A nanobody against a Flavobacterium nucleotidyltransferase family protein

The target, a nucleotidyltransferase family protein from Flavobacterium sp. or possibly one domain of it, had the sequence: MIFDNKKIKENLIALCIKHNVKFLFAFGSVIRDDFDENNSDIDLIVDINIENPIEKGEHLMQFWSELEQLFHKKVDLLSSNSIKNPILKQEIENSKKLIYAA

The starting binder, a 119-residue nanobody, had the sequence: EVQLVESGGGLVQPGGSLRLSCAASGRSVIRWVLGWFRQAPGQEREFVALINWSGRRGDYSDSAKGRFTISRDNAKNTVYLQMNSLKPEDTGVYFCAAYNSAFSTNIYWGQGTQVTVSS

Predicted starting complex, target first:
Amino acid sequence: MIFDNKKIKENLIALCIKHNVKFLFAFGSVIRDDFDENNSDIDLIVDINIENPIEKGEHLMQFWSELEQLFHKKVDLLSSNSIKNPILKQEIENSKKLIYAA
Amino acid sequence: EVQLVESGGGLVQPGGSLRLSCAASGRSVIRWVLGWFRQAPGQEREFVALINWSGRRGDYSDSAKGRFTISRDNAKNTVYLQMNSLKPEDTGVYFCAAYNSAFSTNIYWGQGTQVTVSS
Repeated sequence: MIFDNKKIKENLIALCIKHNVKFLFAFGSVIRDDFDENNSDIDLIVDINIENPIEKGEHLMQFWSELEQLFHKKVDLLSSNSIKNPILKQEIENSKKLIYAA
Repeated sequence: EVQLVESGGGLVQPGGSLRLSCAASGRSVIRWVLGWFRQAPGQEREFVALINWSGRRGDYSDSAKGRFTISRDNAKNTVYLQMNSLKPEDTGVYFCAAYNSAFSTNIYWGQGTQVTVSS
């Protein structure tokens, strides 16, 4: 899995610390056998421990771009509270994999 | 450098809709994270919506979910915010934002477009 690479893991942890990430989860093809290293997007869910709305938005924006630079891939980054569809939310909760916890 | 110019603001009645546009110039923002923030009078600027270069999904604040949709047109170097079911609480100046960590340590901001929701 891309997250087990030592250099990627070290840089990911540094980004998570920089942005006060509480939890980072992966879901979708990146945690399944059908991940295509050349064409697949990386699907992530983040919980940033920031209550102030502008700070949270700025941190999300920066973290998102930095993740895409780190992985050299498109990243779909979602806040944990942005998912409205209860069926999709339940499917993600059942299959997601923890990548980082503060 | 990147210049961001918002348009599409105006006066609208409660329940109405507006579509905001933000045109980027100076360089392509195709691979940039784009977003919308807003500032009500006497308040700090707040996050509304973000979208990455895939354009597949937006990320939204609680106040925007279900009513606002962010989208982008990479051919036009432009990001949009479709605002539906507008409320007086949505009144404020809406700012476009753009960021790419490979180009700058700072977020680029537009000058804003006024949205007023009032009878």

The site combined a helical stretch of the target, from Pro53 to Gln69, with neighboring strands and loops. The helix offered nonpolar side chains (Ile54, Leu60, Met61, Trp64), while Asp41, Asp43, Glu68 and Asp76 supplied acidic groups. The nanobody met this surface with both its framework and its CDR loops. Residues are numbered sequentially along each chain, not by an antibody scheme.

All structures and binding changes were computed by a prediction model, and none was measured in the laboratory. Each nanobody mutant was made from, and compared with, the best design so far, called the template.

Trp53Phe+Tyr99Pro was far inferior to the starting design by the score. In the template, Trp53 of CDR2 hydrogen-bonded to target Glu68 and lay against Lys74, while Tyr99 of CDR3 covered target Met61, Gln62 and Ser65. The mutant could not be placed reliably on the target. Phenylalanine lacks the indole hydrogen-bond donor, and proline restricts the backbone, but their effects could not be separated.

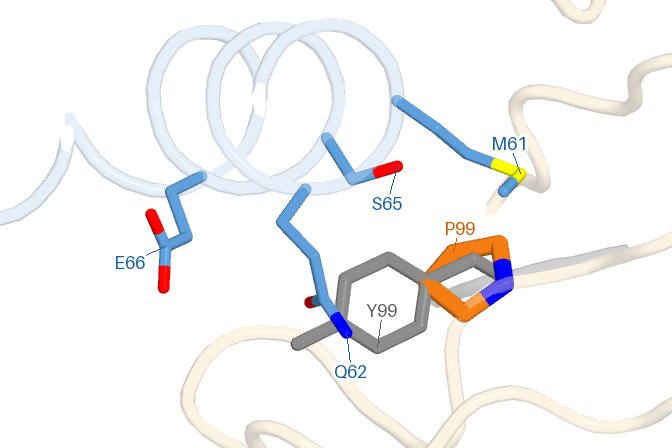
Tyr99Pro near target Met61, Gln62, Ser65 and Glu66, with the old side chain gray, the new one orange and target residues blue. These views use one predicted model apiece and draw its polar contacts as dashes; the text counts only contacts that most of the models share.

Leu34Met+Ala102Thr was predicted to be neutral. Residue 34 in CDR1 only grazed target Met61 before and after. Thr102 in CDR3 rested on target Gln69, which alanine had scarcely reached, but this added contact brought no evident advantage, and the template was kept.

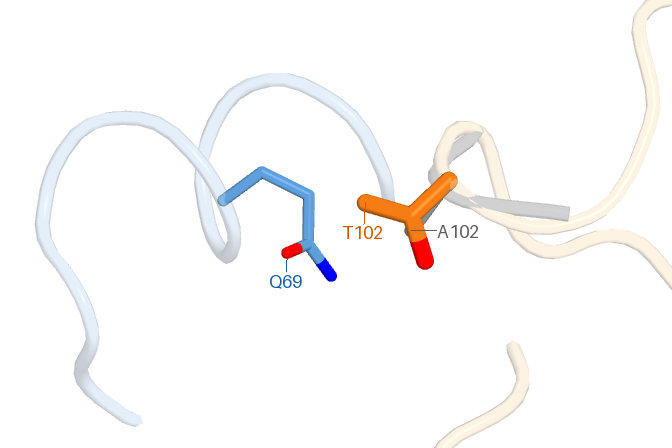
Ala102Thr beside target Gln69.

Asp59Tyr+Asn100Asp+Ser101Ala was superior by the score and became the template. Asp59 in CDR2 had hydrogen-bonded to target Ser79 and Ser82. Tyr59 gave up those bonds, reached target Leu60, Trp64 and Leu77, and hydrogen-bonded to the backbone of Val46. An aromatic ring with a hydroxyl tip plausibly suited this nonpolar patch better than a carboxylate, although the mutation was not isolated. In CDR3, residue 100 remained marginal, and Ala101 kept the backbone hydrogen bond to target Ser65.

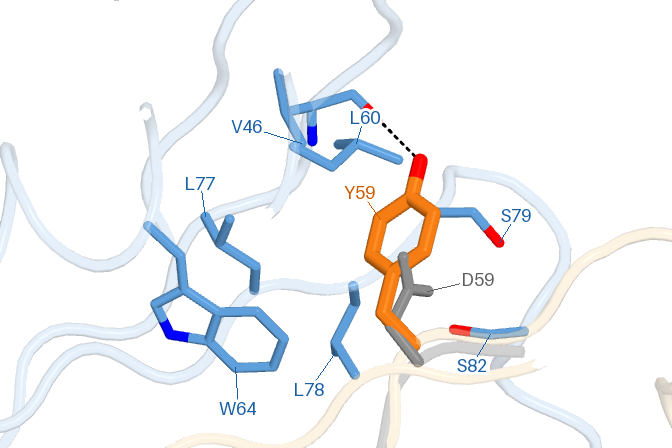
Asp59Tyr among target Val46, Leu60, Trp64, Leu77, Leu78, Ser79 and Ser82.

Leu34Tyr+Ala101Thr was predicted to be beneficial, and both mutations were carried forward. Tyr34, like leucine, hardly met target Met61. Thr101 preserved the backbone bond to target Ser65 and extended its packing from Ser65 and Glu66 to Gln69. A small polar side chain seemed well matched to this polar part of the helix, though an indirect contribution from Tyr34 could not be excluded.

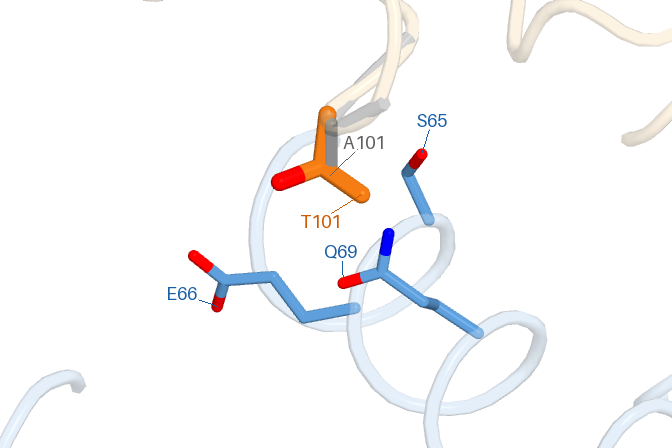
Ala101Thr beside target Ser65, Glu66 and Gln69.

Val33Tyr+Arg57Tyr+Ile107Leu was predicted to be strongly deleterious. In CDR1, Tyr33 gained a hydrogen bond to target Glu68 but lost valine's contact with Met61. In CDR2, Tyr57 exchanged a salt bridge to target Asp43 for packing on Asp76 and Ile83, while Leu107 in CDR3 added contact with target Met61. Binder Leu50 and Tyr59 both lost touch with target Trp64, suggesting that the added bulk disturbed the central fit.

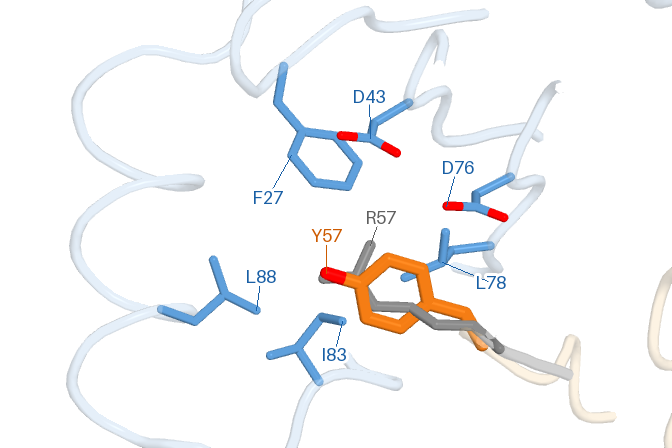
Arg57Tyr near target Phe27, Asp43, Asp76, Leu78, Ile83 and Leu88.

The double reversion Tyr59Asp+Thr101Ala was inferior by the score. Asp59 recovered its hydrogen bonds to target Ser79 and Ser82 but relinquished Val46, Leu60, Trp64 and Leu77, and Ala101 no longer reached target Gln69. The restored polar bonds apparently did not compensate for the packing lost at the two positions.

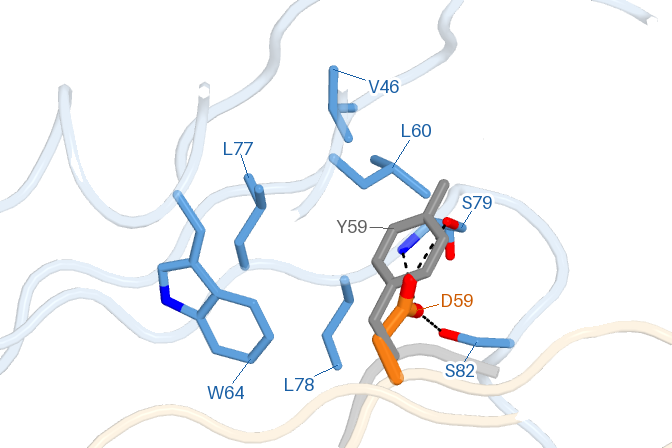
Tyr59Asp among target Val46, Leu60, Trp64, Leu77, Leu78, Ser79 and Ser82.

Ala102Ser left the score essentially unchanged and was not retained. Serine formed a hydrogen bond to target Gln69, which alanine had only brushed. A bond at the edge of an interface often does little more than replace one to water, which may explain the indifference.

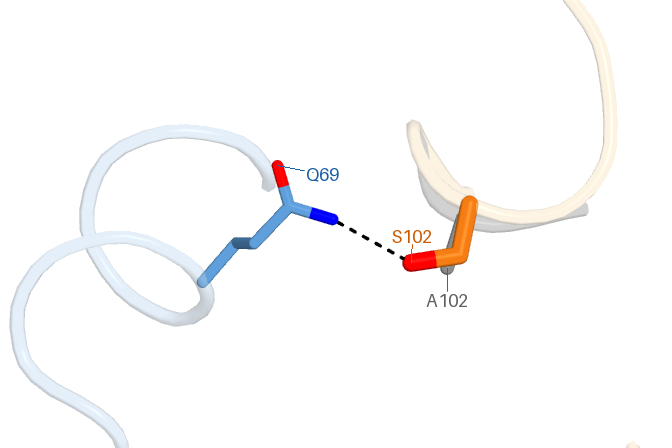
Ala102Ser beside target Gln69.

The single mutation Tyr99Ser was predicted to be deleterious. Serine still touched target Met61 and made a hydrogen bond to Ser65, but lost the ring's packing on Gln62 and Ser65. CDR3 contacts also shifted: binder Ser104 engaged target Gln62 and Glu66, while Thr101 lost its backbone bond to Ser65 and its packing on Glu66 and Gln69. The tyrosine therefore probably both covered the helix and positioned the loop.

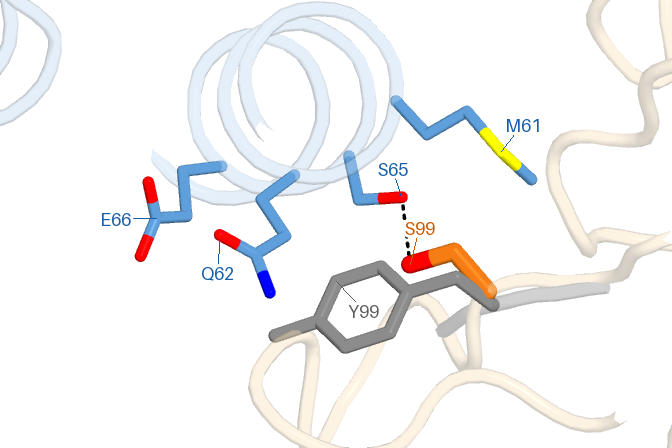
Tyr99Ser near target Met61, Gln62, Ser65 and Glu66.

Gly58Ser+Thr101Glu proved far inferior by the score. Ser58 in CDR2 made only glancing contacts with target Trp64, Leu77 and Leu78, but its neighbor Tyr59 came away from Trp64. Glu101 kept the backbone bond to target Ser65, lost Gln69 and placed a negative charge next to Glu66. Charge repulsion and the loss of glycine's conformational freedom were both plausible causes.

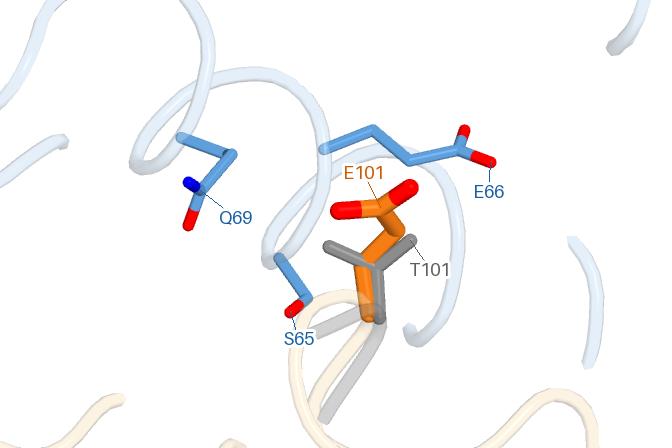
Thr101Glu beside target Ser65, Glu66 and Gln69.

Trp53Ala was predicted to be beneficial and gave the next template. Tryptophan had hydrogen-bonded to target Glu68 and leaned on Lys74, whereas alanine made no persistent contact with the target. The contacts did not explain the gain. Possibly the bulky indole, set between charged residues, had cost more to accommodate than it returned.

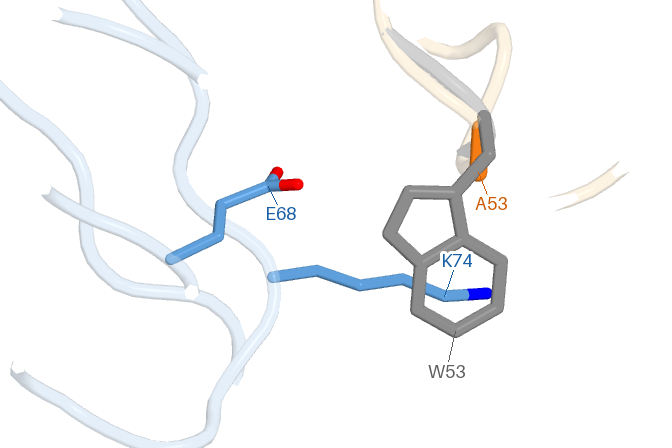
Trp53Ala near target Glu68 and Lys74.

Tyr59Asp+Asp100Gly was far inferior to this template by the score. Asp59 held only target Ser79, abandoning the nonpolar patch and the Val46 backbone. Nearby, binder Ser54 lost its hydrogen bond to target Asp76, and Arg57 parted from target Leu78. Residue 100 only skimmed target Ser65 in either form, so the visible losses lay mainly around CDR2, though glycine might also have loosened CDR3.

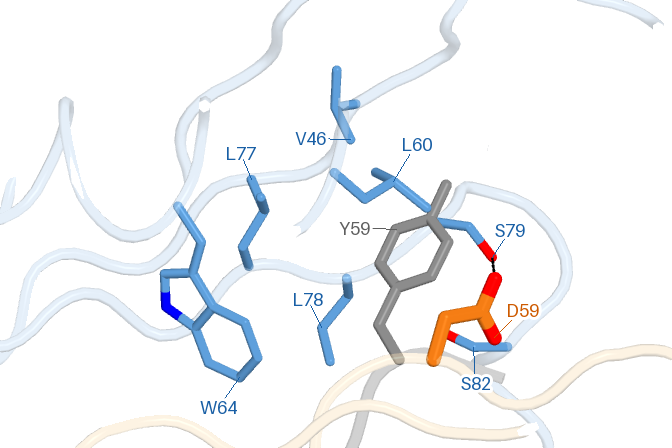
Tyr59Asp with target Val46, Leu60, Trp64, Leu77, Leu78, Ser79 and Ser82.

For Gly35Asp+Ile51Leu+Tyr59Ser, the predicted effect was strongly deleterious. No dependable binding pose emerged. In the template, Gly35 and Ile51 had only slight contact with target Met61 and Trp64, respectively. Serine was presumably too short to fill the space of Tyr59, and Asp35 may have brought a charge too close to the nonpolar center, but neither explanation was tested alone.

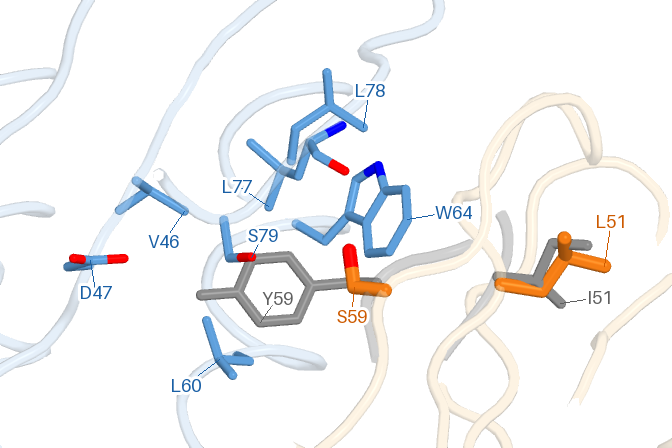
Tyr59Ser and Ile51Leu laid onto the template's pose, near target Val46, Leu60, Trp64, Leu77, Leu78 and Ser79.

Tyr59Asp+Thr101Ala, now made in the Ala53 background, was far inferior by the score. Asp59 was confined to target Ser79, and Ala101 lost target Gln69. The losses extended to the framework, where Arg45 lost its backbone hydrogen bond to target Ile54 and Phe47 left target Lys56 and Leu60. This pattern suggested a change in how the whole nanobody sat on the helix.

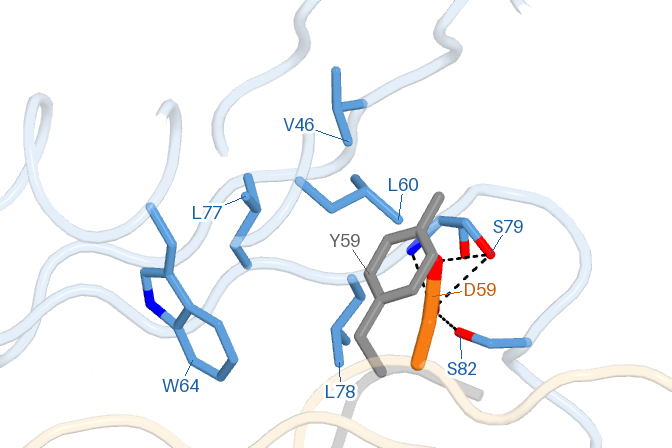
Tyr59Asp in the Ala53 background, near target Val46, Leu60, Trp64, Leu77, Leu78 and Ser79.

A strongly deleterious effect was predicted for Val33Tyr+Ser54Gln. Tyr33 again traded target Met61 for a hydrogen bond to Glu68, and Gln54 stayed against target Lys74 but lost serine's bond to Asp76. Binder Ala97 also left target Met61, and Thr101 lost its bond to target Ser65. Both Tyr33 mutants thus fared badly, consistent with limited room at this position, although each carried other mutations.

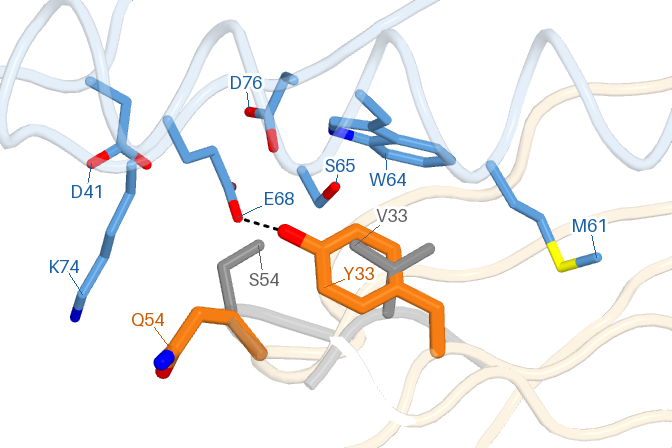
Val33Tyr and Ser54Gln near target Asp41, Met61, Trp64, Ser65, Glu68, Lys74 and Asp76.

Tyr34Met+Tyr59Asp+Thr101Ala ranked as inferior by the score. Met34 remained at the fringe of target Met61. Asp59 bonded to target Ser79 and Ser82 in place of tyrosine's broad packing, and Ala101 fell short of target Gln69. The penalty was milder than without Tyr34Met, perhaps because Asp59 kept more contacts here, but those at position 34 gave no explanation.

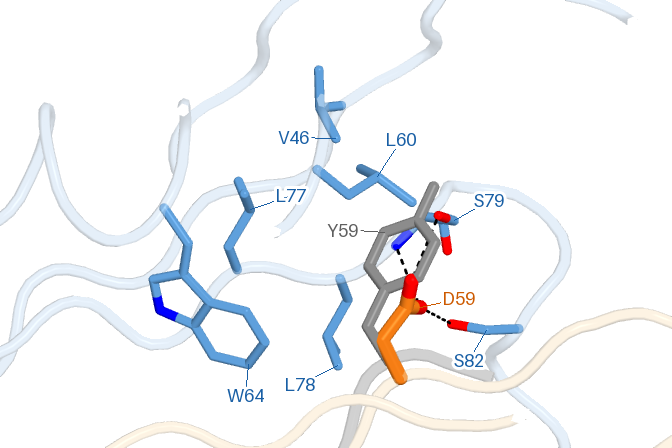
Tyr59Asp in the Met34 mutant, near target Val46, Leu60, Trp64, Leu77, Leu78, Ser79 and Ser82.

Arg57Gln+Ile107Val was predicted to be neutral and was not adopted. In this template Arg57 made no salt bridge and simply lay against target Leu78, as did glutamine. Val107 likewise preserved isoleucine's contact with target Glu58. Neither the positive charge nor the extra carbon appeared necessary.

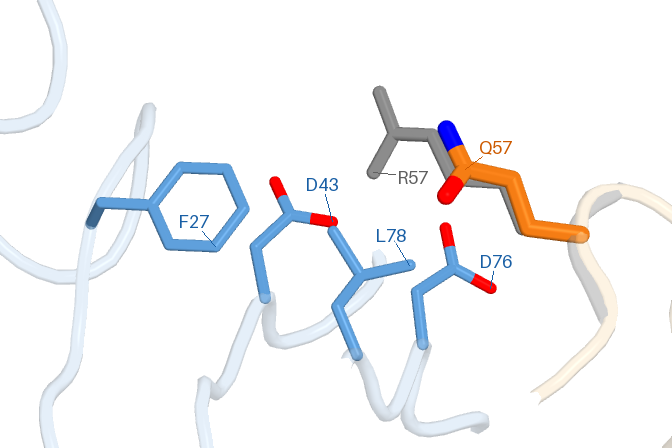
Arg57Gln near target Phe27, Asp43, Asp76 and Leu78.

Leu50Met+Ala97Val was far inferior by the score. Met50 in CDR2 touched the same target residues as leucine, Leu60, Met61 and Trp64, and Val97 in CDR3 still met Met61. Elsewhere, however, binder Arg45 and Ser54 lost their hydrogen bonds to target Ile54 and Asp76, and Phe47 left target Lys56. A longer or bulkier side chain in the closely fitted center may have displaced the surrounding contacts.

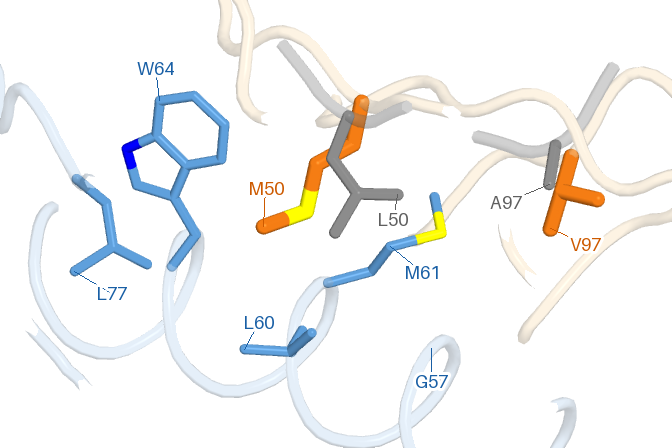
Leu50Met and Ala97Val near target Gly57, Leu60, Met61, Trp64 and Leu77.

The best design overall was the template established by Trp53Ala. It differed from the start by Leu34Tyr+Trp53Ala+Asp59Tyr+Asn100Asp+Ser101Thr, was far superior by the score, and had a confidently predicted interface.

Its sequence was: EVQLVESGGGLVQPGGSLRLSCAASGRSVIRWVYGWFRQAPGQEREFVALINASGRRGYYSDSAKGRFTISRDNAKNTVYLQMNSLKPEDTGVYFCAAYDTAFSTNIYWGQGTQVTVSS

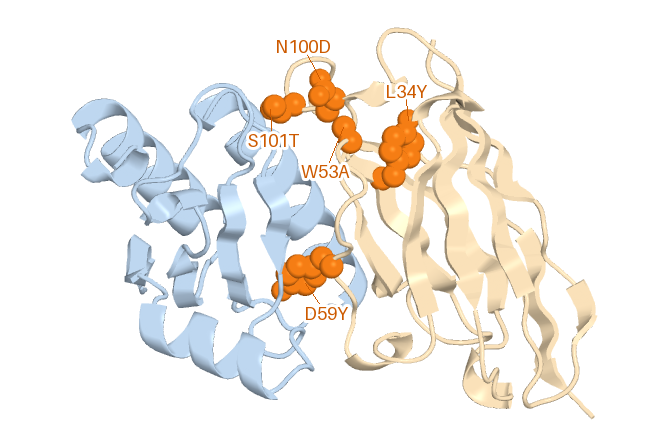
The final complex, with the target pale blue, the binder pale orange and side chains that differ from the start as orange spheres.

The predictions favored a binder that closely covered the target's nonpolar patch at Leu60, Met61 and Trp64. Tyrosine at binder position 59 packed there and on the adjoining strand while bonding to the Val46 backbone. Every mutant that replaced it was inferior, though always with accompanying mutations. Tyr99, tested alone, was preferred to serine over the helix. Compact nonpolar residues at 33, 50 and 97 completed the center, with framework Phe37, Arg45, Phe47 and Trp109 covering the start of the helix.

Around this center, the favored design used a small, uncharged threonine at 101, and Asn52, Ser54 and Arg56 to meet the target's acidic groups. Alanine was preferred to tryptophan at 53, while positions 57, 102 and 107 tolerated modest changes. The predictions argued against extra bulk in the center, acidic residues at 59 or 101, and changes at Gly35 or Gly58, although these came from combined mutations. Above all, they did not favor trading broad aromatic packing for additional hydrogen bonds.